A glutamate on a helix of RaiA, a bacterial ribosome-associated translation inhibitor, is the focal point of this site: the nanobody's CDR3 loop gathers around it with hydrogen bonds, nonpolar packing and a salt bridge.

Target sequence: MKLSISYKHVESHKPVEIEVERHVGKLGKLLQSYSPDLVQLHGAFSKHPRTDENSCSLNLSLPTGTLHATGTGATVRASCKKAFSELEAQVKKHQSKLRKDYEWKRKRPLPRAQAIP

Starting nanobody: QLQLVETGGGLVKPGGSLRLSCVVSGFSVYDYWMAWVRQAPGKELEWVSSIQPSVNVMYYEDSVKGRFTISTDNAKNTLYLQMSSLKPEDTAVYYCARSRSMFRLSAIDHWGQGTQVTVSS

Backbone model:
Amino acid sequence: MKLSISYKHVESHKPVEIEVERHVGKLGKLLQSYSPDLVQLHGAFSKHPRTDENSCSLNLSLPTGTLHATGTGATVRASCKKAFSELEAQVKKHQSKLRKDYEWKRKRPLPRAQAIP
Amino acid sequence: QLQLVETGGGLVKPGGSLRLSCVVSGFSVYDYWMAWVRQAPGKELEWVSSIQPSVNVMYYEDSVKGRFTISTDNAKNTLYLQMSSLKPEDTAVYYCARSRSMFRLSAIDHWGQGTQVTVSS
């Protein structure tokens, strides 16, 4: 999984780096079935100039689809935790759907080959 | 005993390419954050890139994104940095490092001796 981070109106990057670090390893393990070159996570962090509200936007590109999650909060920690928690839930749902699609195909009777007429 | 030994530095023209290698002994690169950190003349240490092979997570500093590629060969216990589209601003001593963190210089617990990269016309 290739990670990139962008910032808008965020003066100190260190709090963002700490919080991203808390979550990225778990996400990487959830995605270890993919080739790391084919998985990209982009995190966009922003702070509202008037309210100081923090926003975390995560975009995850997979060979099997794209997932997007957001979180907001009074702190970088809160916005980041919310966004990663949502993204992790979406990843697990995405993987579960892929597993169910595989199991459904394995269980259904195969159609007769058209080359046998 | 832990050792990190960098090779592959040299003089290259702008737009050129180099591959840095770091041969590691005393621990497995698979299990740790491994990093490349650089220091340009008269400047502070700058985090370049890091990788945790066991979770397949890679990070790149914004100035090198799309030009540099970090990787490992676990069988050779070796860390690599493939550098392309090199600029004069990339001139530095490049260090291989083991870290507890993907970003933080203060979390580095072992350093290599460094290899010089010089980008000049």

All structures here are predicted, and the effect of each swap is inferred from computation rather than measured.

That glutamate is target E21, met at the start by binder residues S101, M102, F103 and R104. In CDR2, binder N56 and M58 pair backbone to backbone with the target's first strand, while V55 and V57 rest against the helix. Every swap is made in the nanobody, and each variant is compared with the reference, the best design so far.

## Variant 1

Q: What do S101→H and F103→A do in CDR3?

A: Computed binding goes down sharply. In the reference, S101 hydrogen-bonds to target E21, and F103 lies against target I5, E17, V20 and E21. The variant cannot be placed reliably. Alanine probably leaves the ring's space empty, though histidine could also crowd the glutamate.

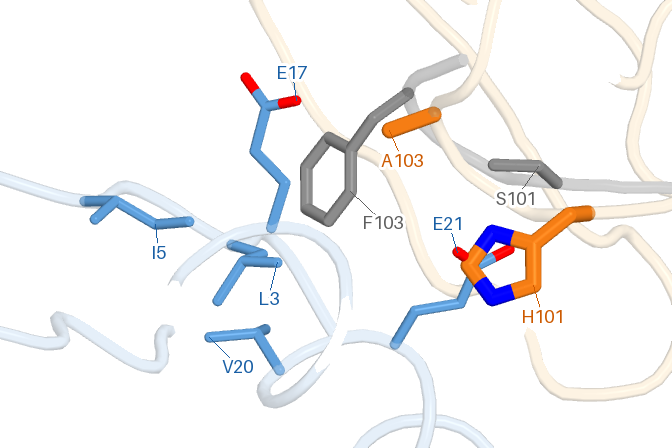
F103→A and S101→H overlaid on the reference pose, with old side chains gray, new ones orange, and target residues including I5, V20 and E21 blue. Only one of the repeated predictions is pictured each time, with dashes for its possible hydrogen bonds; the text goes by what most predictions agree on, which may be fewer bonds.

## Variant 2

Q: How does the design respond to V55→Q with R100→K?

A: The modelled interaction gets much weaker, and no dependable pose emerges. V55 sits against target G25 and K29, whereas R100 has no lasting contact. A longer, polar glutamine may suit that close approach to the helix poorly, but an indirect effect of the lysine remains possible.

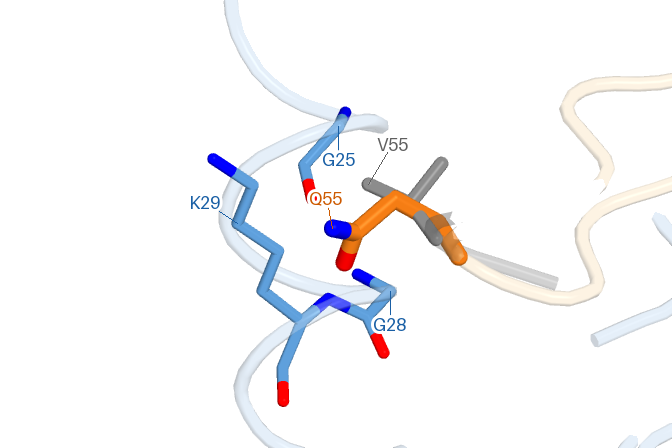
V55→Q superimposed on the reference pose beside target G25, G28 and K29.

## Variant 3

Q: What follows from N56→V and F103→Y?

A: The calculation disfavors the pair. Beforehand, N56 bonds through its backbone to target M1 and touches P36, while F103 lies between the target's strand and helix. The new placement is uncertain. Branched valine might disturb the backbone pairing, and tyrosine would bring a hydroxyl into a partly nonpolar patch.

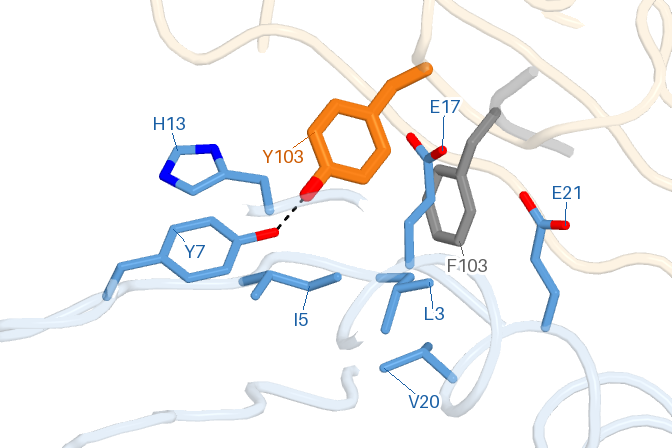
F103→Y among target residues including I5, Y7, E17 and V20.

## Variant 4

Q: What about phenylalanines in CDR2, through S54→F and Y59→F?

A: Computed binding goes down. In the reference, S54 only grazes target Q32, and Y59 leans on target L3. One swap adds bulk and the other removes a hydroxyl, but without a trustworthy pose the contacts cannot say which matters.

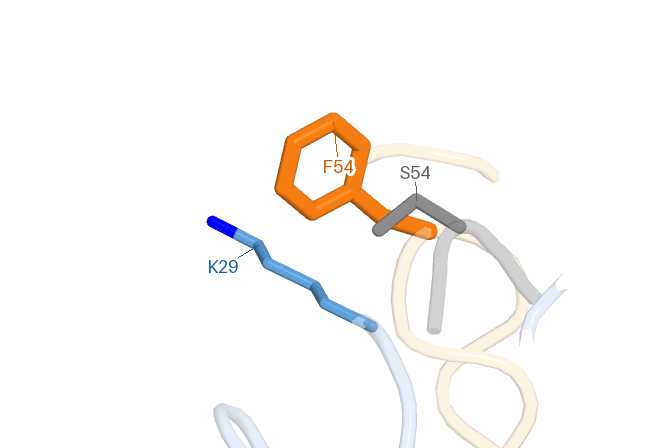
S54→F near target K29.

## Variant 5

Q: What happens with the arginines of Q52→R and P53→R?

A: The modelled interaction gets stronger, and both swaps enter the reference. Neither old residue contacts the target steadily, and afterward only R53 brushes target Q32. Nearby, binder N56 leaves target P36 to settle against G28 and Q32, hydrogen-bonding to the G28 backbone, while binder M102 loses target V24. The benefit may come indirectly, from how CDR2 sits.

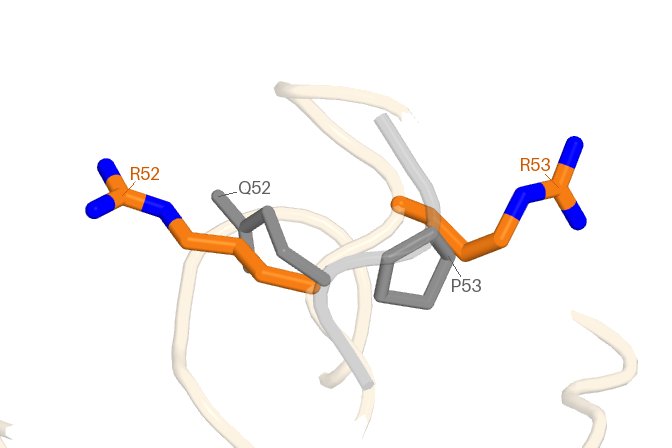
Q52→R and P53→R, with no target residue near enough to draw.

## Variant 6

Q: How do R53→Y and V57→K fare?

A: They are strongly disfavored by the calculation, which finds no convincing pose. R53 has only a glancing contact with target Q32, but V57 rests on target V24. Putting a charged lysine into that nonpolar contact is a plausible cause, although tyrosine may contribute.

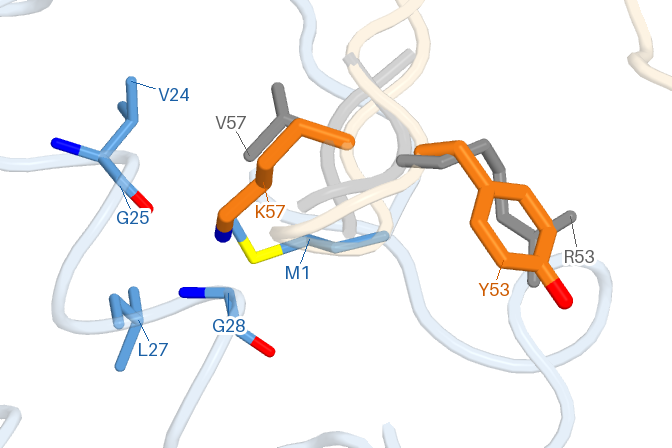
V57→K and R53→Y laid over the reference pose, with target M1, V24 and G28.

## Variant 7

Q: What comes of V55→I together with M58→T?

A: The modelled interaction gets weaker. I55 keeps the valine's contact with target G25 and also reaches K29. T58 preserves the backbone pairing with target M1 and L3 but gives up the methionine's contact with P36. Elsewhere, binder M102 regains target V24, and binder N56 loses its hydrogen bond to target G28. The losses apparently outweigh the added packing.

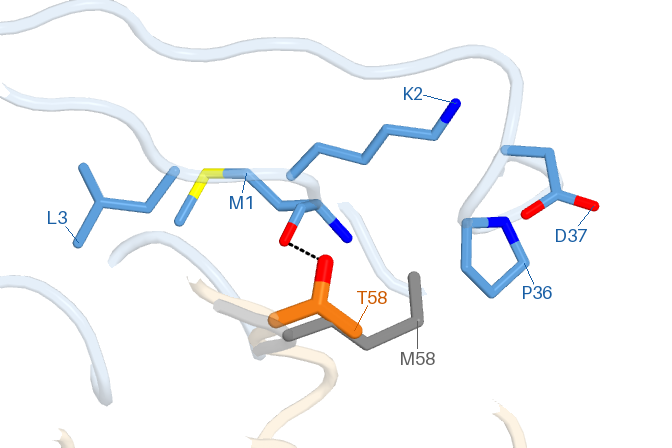
M58→T beside target M1, K2, L3 and P36.

## Variant 8

Q: What is the effect of S54→I and R104→P?

A: Computed binding falls steeply, leaving the pose unresolved. S54 merely skims target K29 and Q32, whereas R104 forms a salt bridge with target E21. Proline cannot supply that charge and restricts the backbone, so it is the likelier culprit.

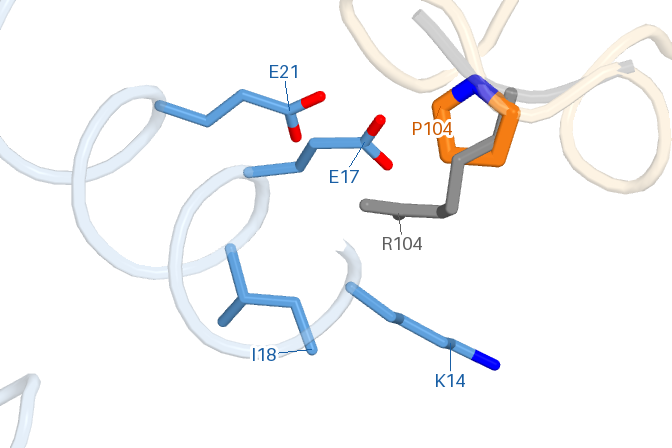
R104→P overlaid on the reference pose near target K14, E17, I18 and E21.

## Variant 9

Q: How does V57→L work out alongside F103→Y?

A: The modelled interaction becomes far weaker. V57 meets target V24 in the reference, and F103 covers the patch around target I5 and V20. Both replacements are a little larger, which may be too much for closely fitted positions, but the variant's placement is too uncertain to tell.

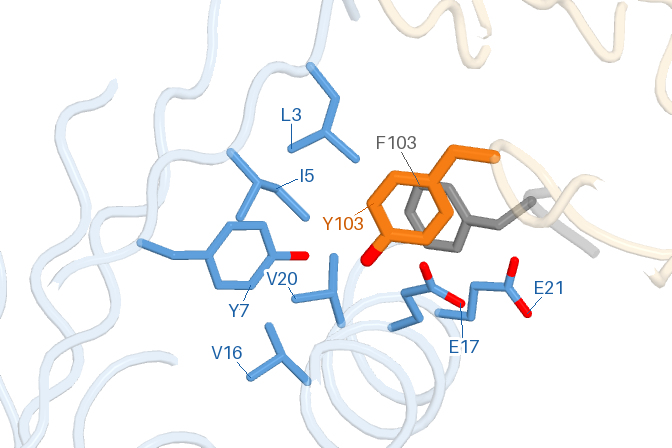
F103→Y with target residues including L3, I5, V20 and E21.

## Variant 10

Q: What results from changing both loops with M58→D and M102→I?

A: Computed binding goes up, making this the reference. D58 retains the backbone pairing with target M1 and L3, and trades P36 for contact with K2 and a hydrogen bond to its backbone. I102 keeps the packing and backbone hydrogen bond with target E21 but loses L3, which binder F103 now reaches. Binder N56 gains a hydrogen bond to the backbone of target M1. Closer engagement of the strand may explain the gain, though neither swap can claim it alone.

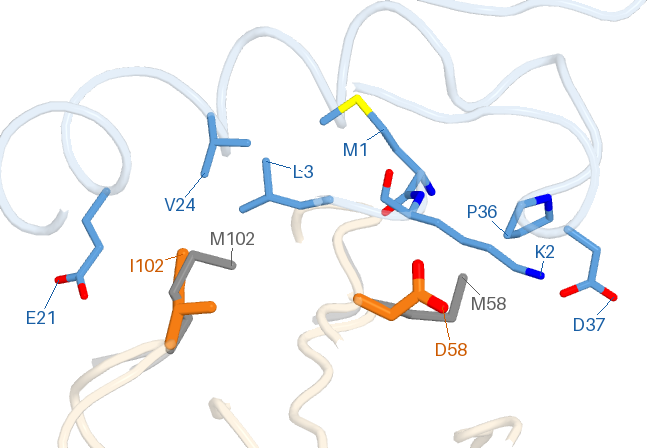
M58→D and M102→I with target M1, K2, L3 and E21.

## Variant 11

Q: Where do S54→G and N56→R lead?

A: The calculation heavily disfavors them. G54 still brushes target K29 but no longer Q32. R56 keeps the backbone pairing with target M1 and the contact with Q32, and reaches P36 and the backbone of Y34. However, the asparagine's side-chain bonds to the backbone of target M1 and G28 disappear, suggesting that a short amide bridges strand and helix better.

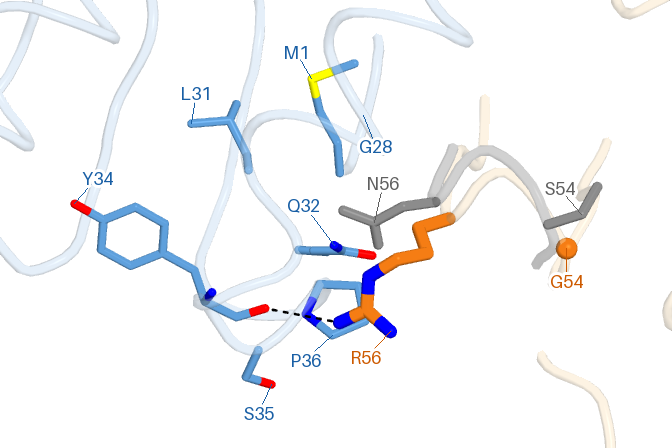
N56→R and S54→G near target M1, G28, Q32, Y34 and P36.

## Variant 12

Q: What if D58→M restores the methionine, accompanied by I108→V?

A: Computed binding is essentially unchanged, and the reference stays. M58 keeps the strand pairing and regains target P36, but the hydrogen bond to target K2 goes, as does binder N56's side-chain bond to target M1. Binder R104 comes near the like-charged target K14. Position 108 has no steady contact either way. Aspartate thus seems dispensable, unless the valine offsets its loss.

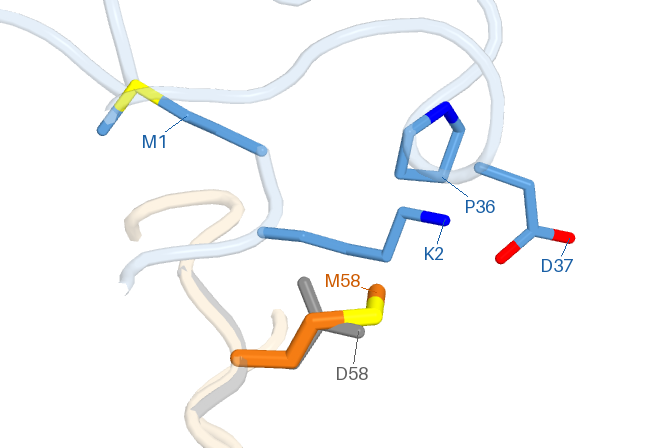
D58→M beside target M1, K2, P36 and D37.

## Variant 13

Q: What do A107→G and I108→V do together?

A: The calculation favors them, and both are carried forward. Neither position holds a steady target contact before or after. Yet binder R104 adds a salt bridge to target E17, and binder V57 reaches target L3. The smaller side chains and glycine's flexibility may let CDR3 settle differently.

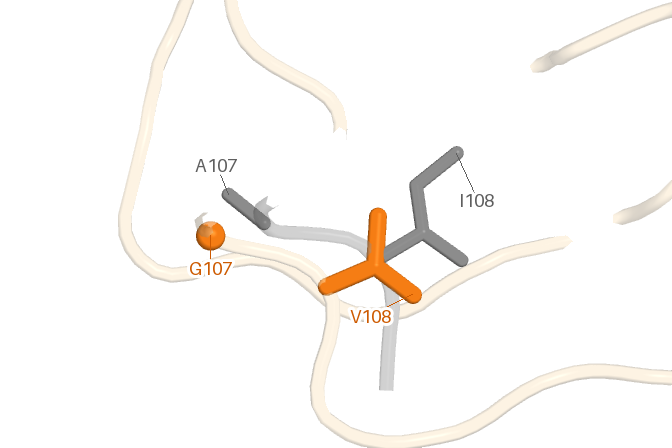
A107→G and I108→V, with no target residue within drawing range.

## Variant 14

Q: How does the interface take D58→E with R104→P?

A: The modelled interaction weakens greatly. P104 loses the arginine's salt bridges to target E17 and E21 and its contact with K14. E58 maintains the strand pairing but drops the hydrogen bond to target K2 and approaches the negatively charged target D37. Binder V57 and F103 both lose target L3, and F103 also loses E21. Lost attraction and added repulsion probably both count.

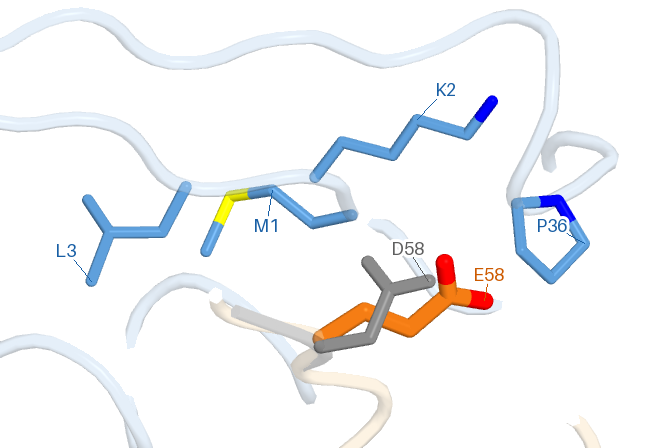
D58→E next to target M1, K2, L3 and P36.

## Variant 15

Q: What is the outcome of S54→E and N56→H?

A: Computed binding drops a long way. E54 exchanges a backbone hydrogen bond to target Q32 for a salt bridge with K29. H56 retains the backbone pairing but lacks the asparagine's side-chain bonds to target M1 and G28. Binder V57 also slips off target L3, and binder D58 loses its bond to target K2. The new charge pair seems unable to replace that network.

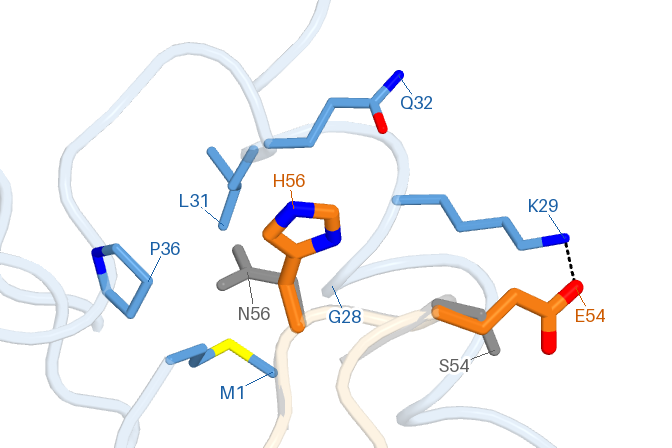
N56→H and S54→E with target M1, G28, K29 and Q32.

## Variant 16

Q: What happens when V55→N accompanies F103→Y?

A: This variant is strongly disfavored by the calculation and has no reliable placement. In the reference, V55 lies against target G25 and K29, with a backbone bond to the latter, while F103 contacts target L3, I5, E17, V20 and E21. Both swaps add polarity where nonpolar packing appears to be preferred.

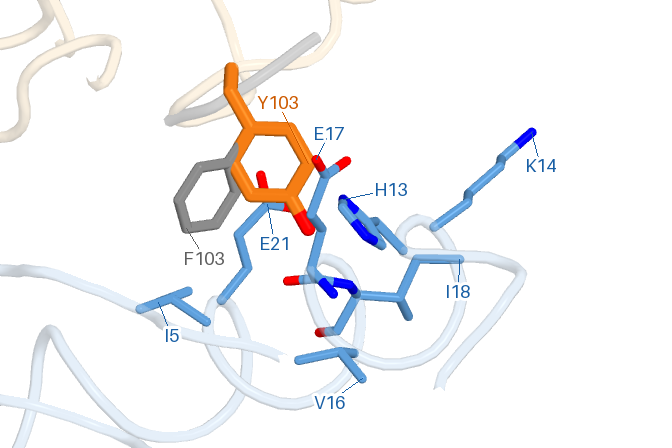
F103→Y superimposed on the reference pose near target I5, E17 and E21.

## Variant 17

Q: How do I102→L and R104→Y affect the design?

A: The modelled interaction gets much weaker. I102 touches target L3 and E21 in the reference, and R104 pairs with target E17 and E21. Tyrosine lacks the charge for those salt bridges, a likely cost, but with the pose in doubt leucine's part is unknown.

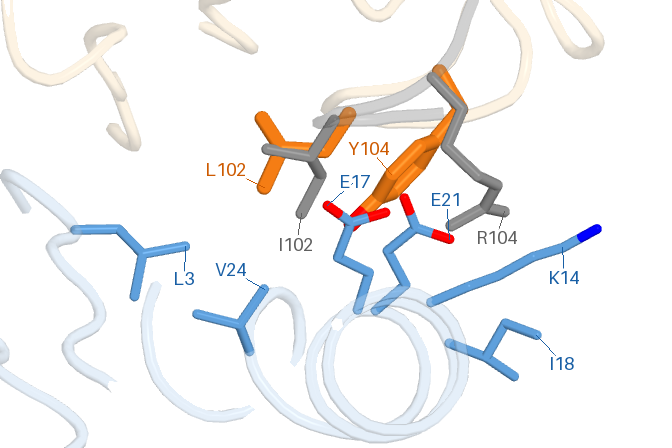
R104→Y and I102→L laid over the reference pose, with target L3, K14, E17 and E21.

## Variant 18

Q: What do F103→M and R104→N bring?

A: Computed binding goes down sharply. M103 keeps target I5 and E17 but loses the ring's contacts with L3, V20 and E21. N104 only grazes target K14 and E17, and the salt bridges vanish. Methionine seems too narrow for the patch, and asparagine too short and uncharged for the glutamates.

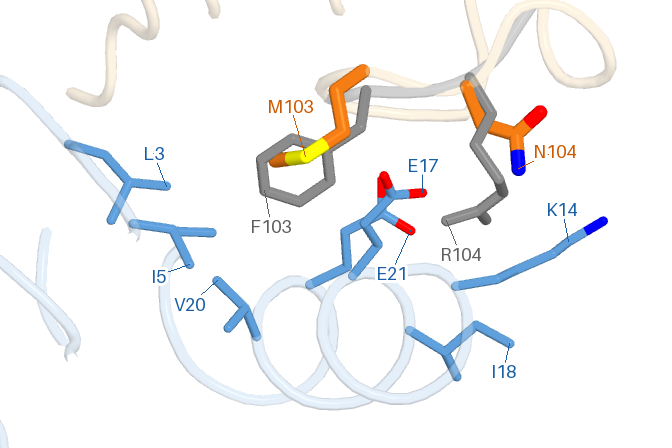
F103→M and R104→N among target I5, K14, E17, V20 and E21.

## What the target wants

The best design is variant 13, whose predicted binding is far stronger than that of the starting nanobody. It carries Q52→R, P53→R, M58→D, M102→I, A107→G and I108→V. Its interface is confidently modelled, though real binding is untested.

Final sequence: QLQLVETGGGLVKPGGSLRLSCVVSGFSVYDYWMAWVRQAPGKELEWVSSIRRSVNVDYYEDSVKGRFTISTDNAKNTLYLQMSSLKPEDTAVYYCARSRSIFRLSGVDHWGQGTQVTVSS

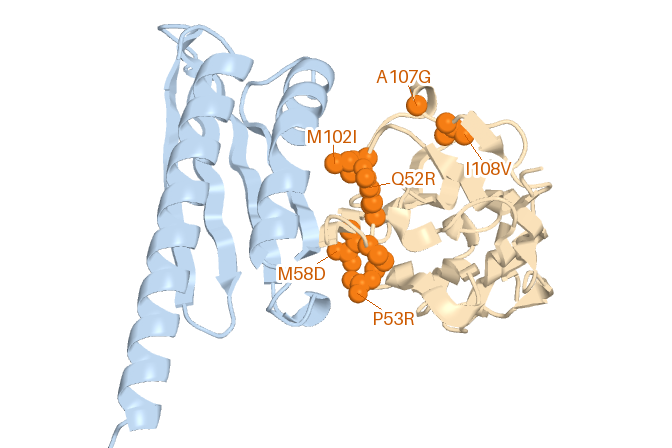
The final complex, with the target pale blue, the nanobody pale orange and side chains that differ from the start as orange spheres.

The predictions favor a binder that holds the target's first strand and neighboring helix together. Because the swaps come in pairs, preferences at single positions are inferences. In CDR3, they point to phenylalanine at 103 over target L3, I5 and V20, and arginine at 104 facing target E17 and E21. Binder S101 and the backbone of nonpolar I102 supply hydrogen bonds to that central E21.

In CDR2, the favored arrangement pairs the backbones of 56 and 58 with the target strand, with asparagine at 56 linking target M1 and G28. Aspartate or methionine appears acceptable at 58. Compact valines at 55 and 57 fit against the helix, and binder Y59 rests on target L3. Positions with little direct contact, 52 with 53 and 107 with 108, can help, perhaps by shaping the loops.

The predictions argue against replacing the ring at 103, even with tyrosine, removing the charge at 104, enlarging 54, displacing the asparagine at 56, or putting larger or polar side chains at 55 and 57.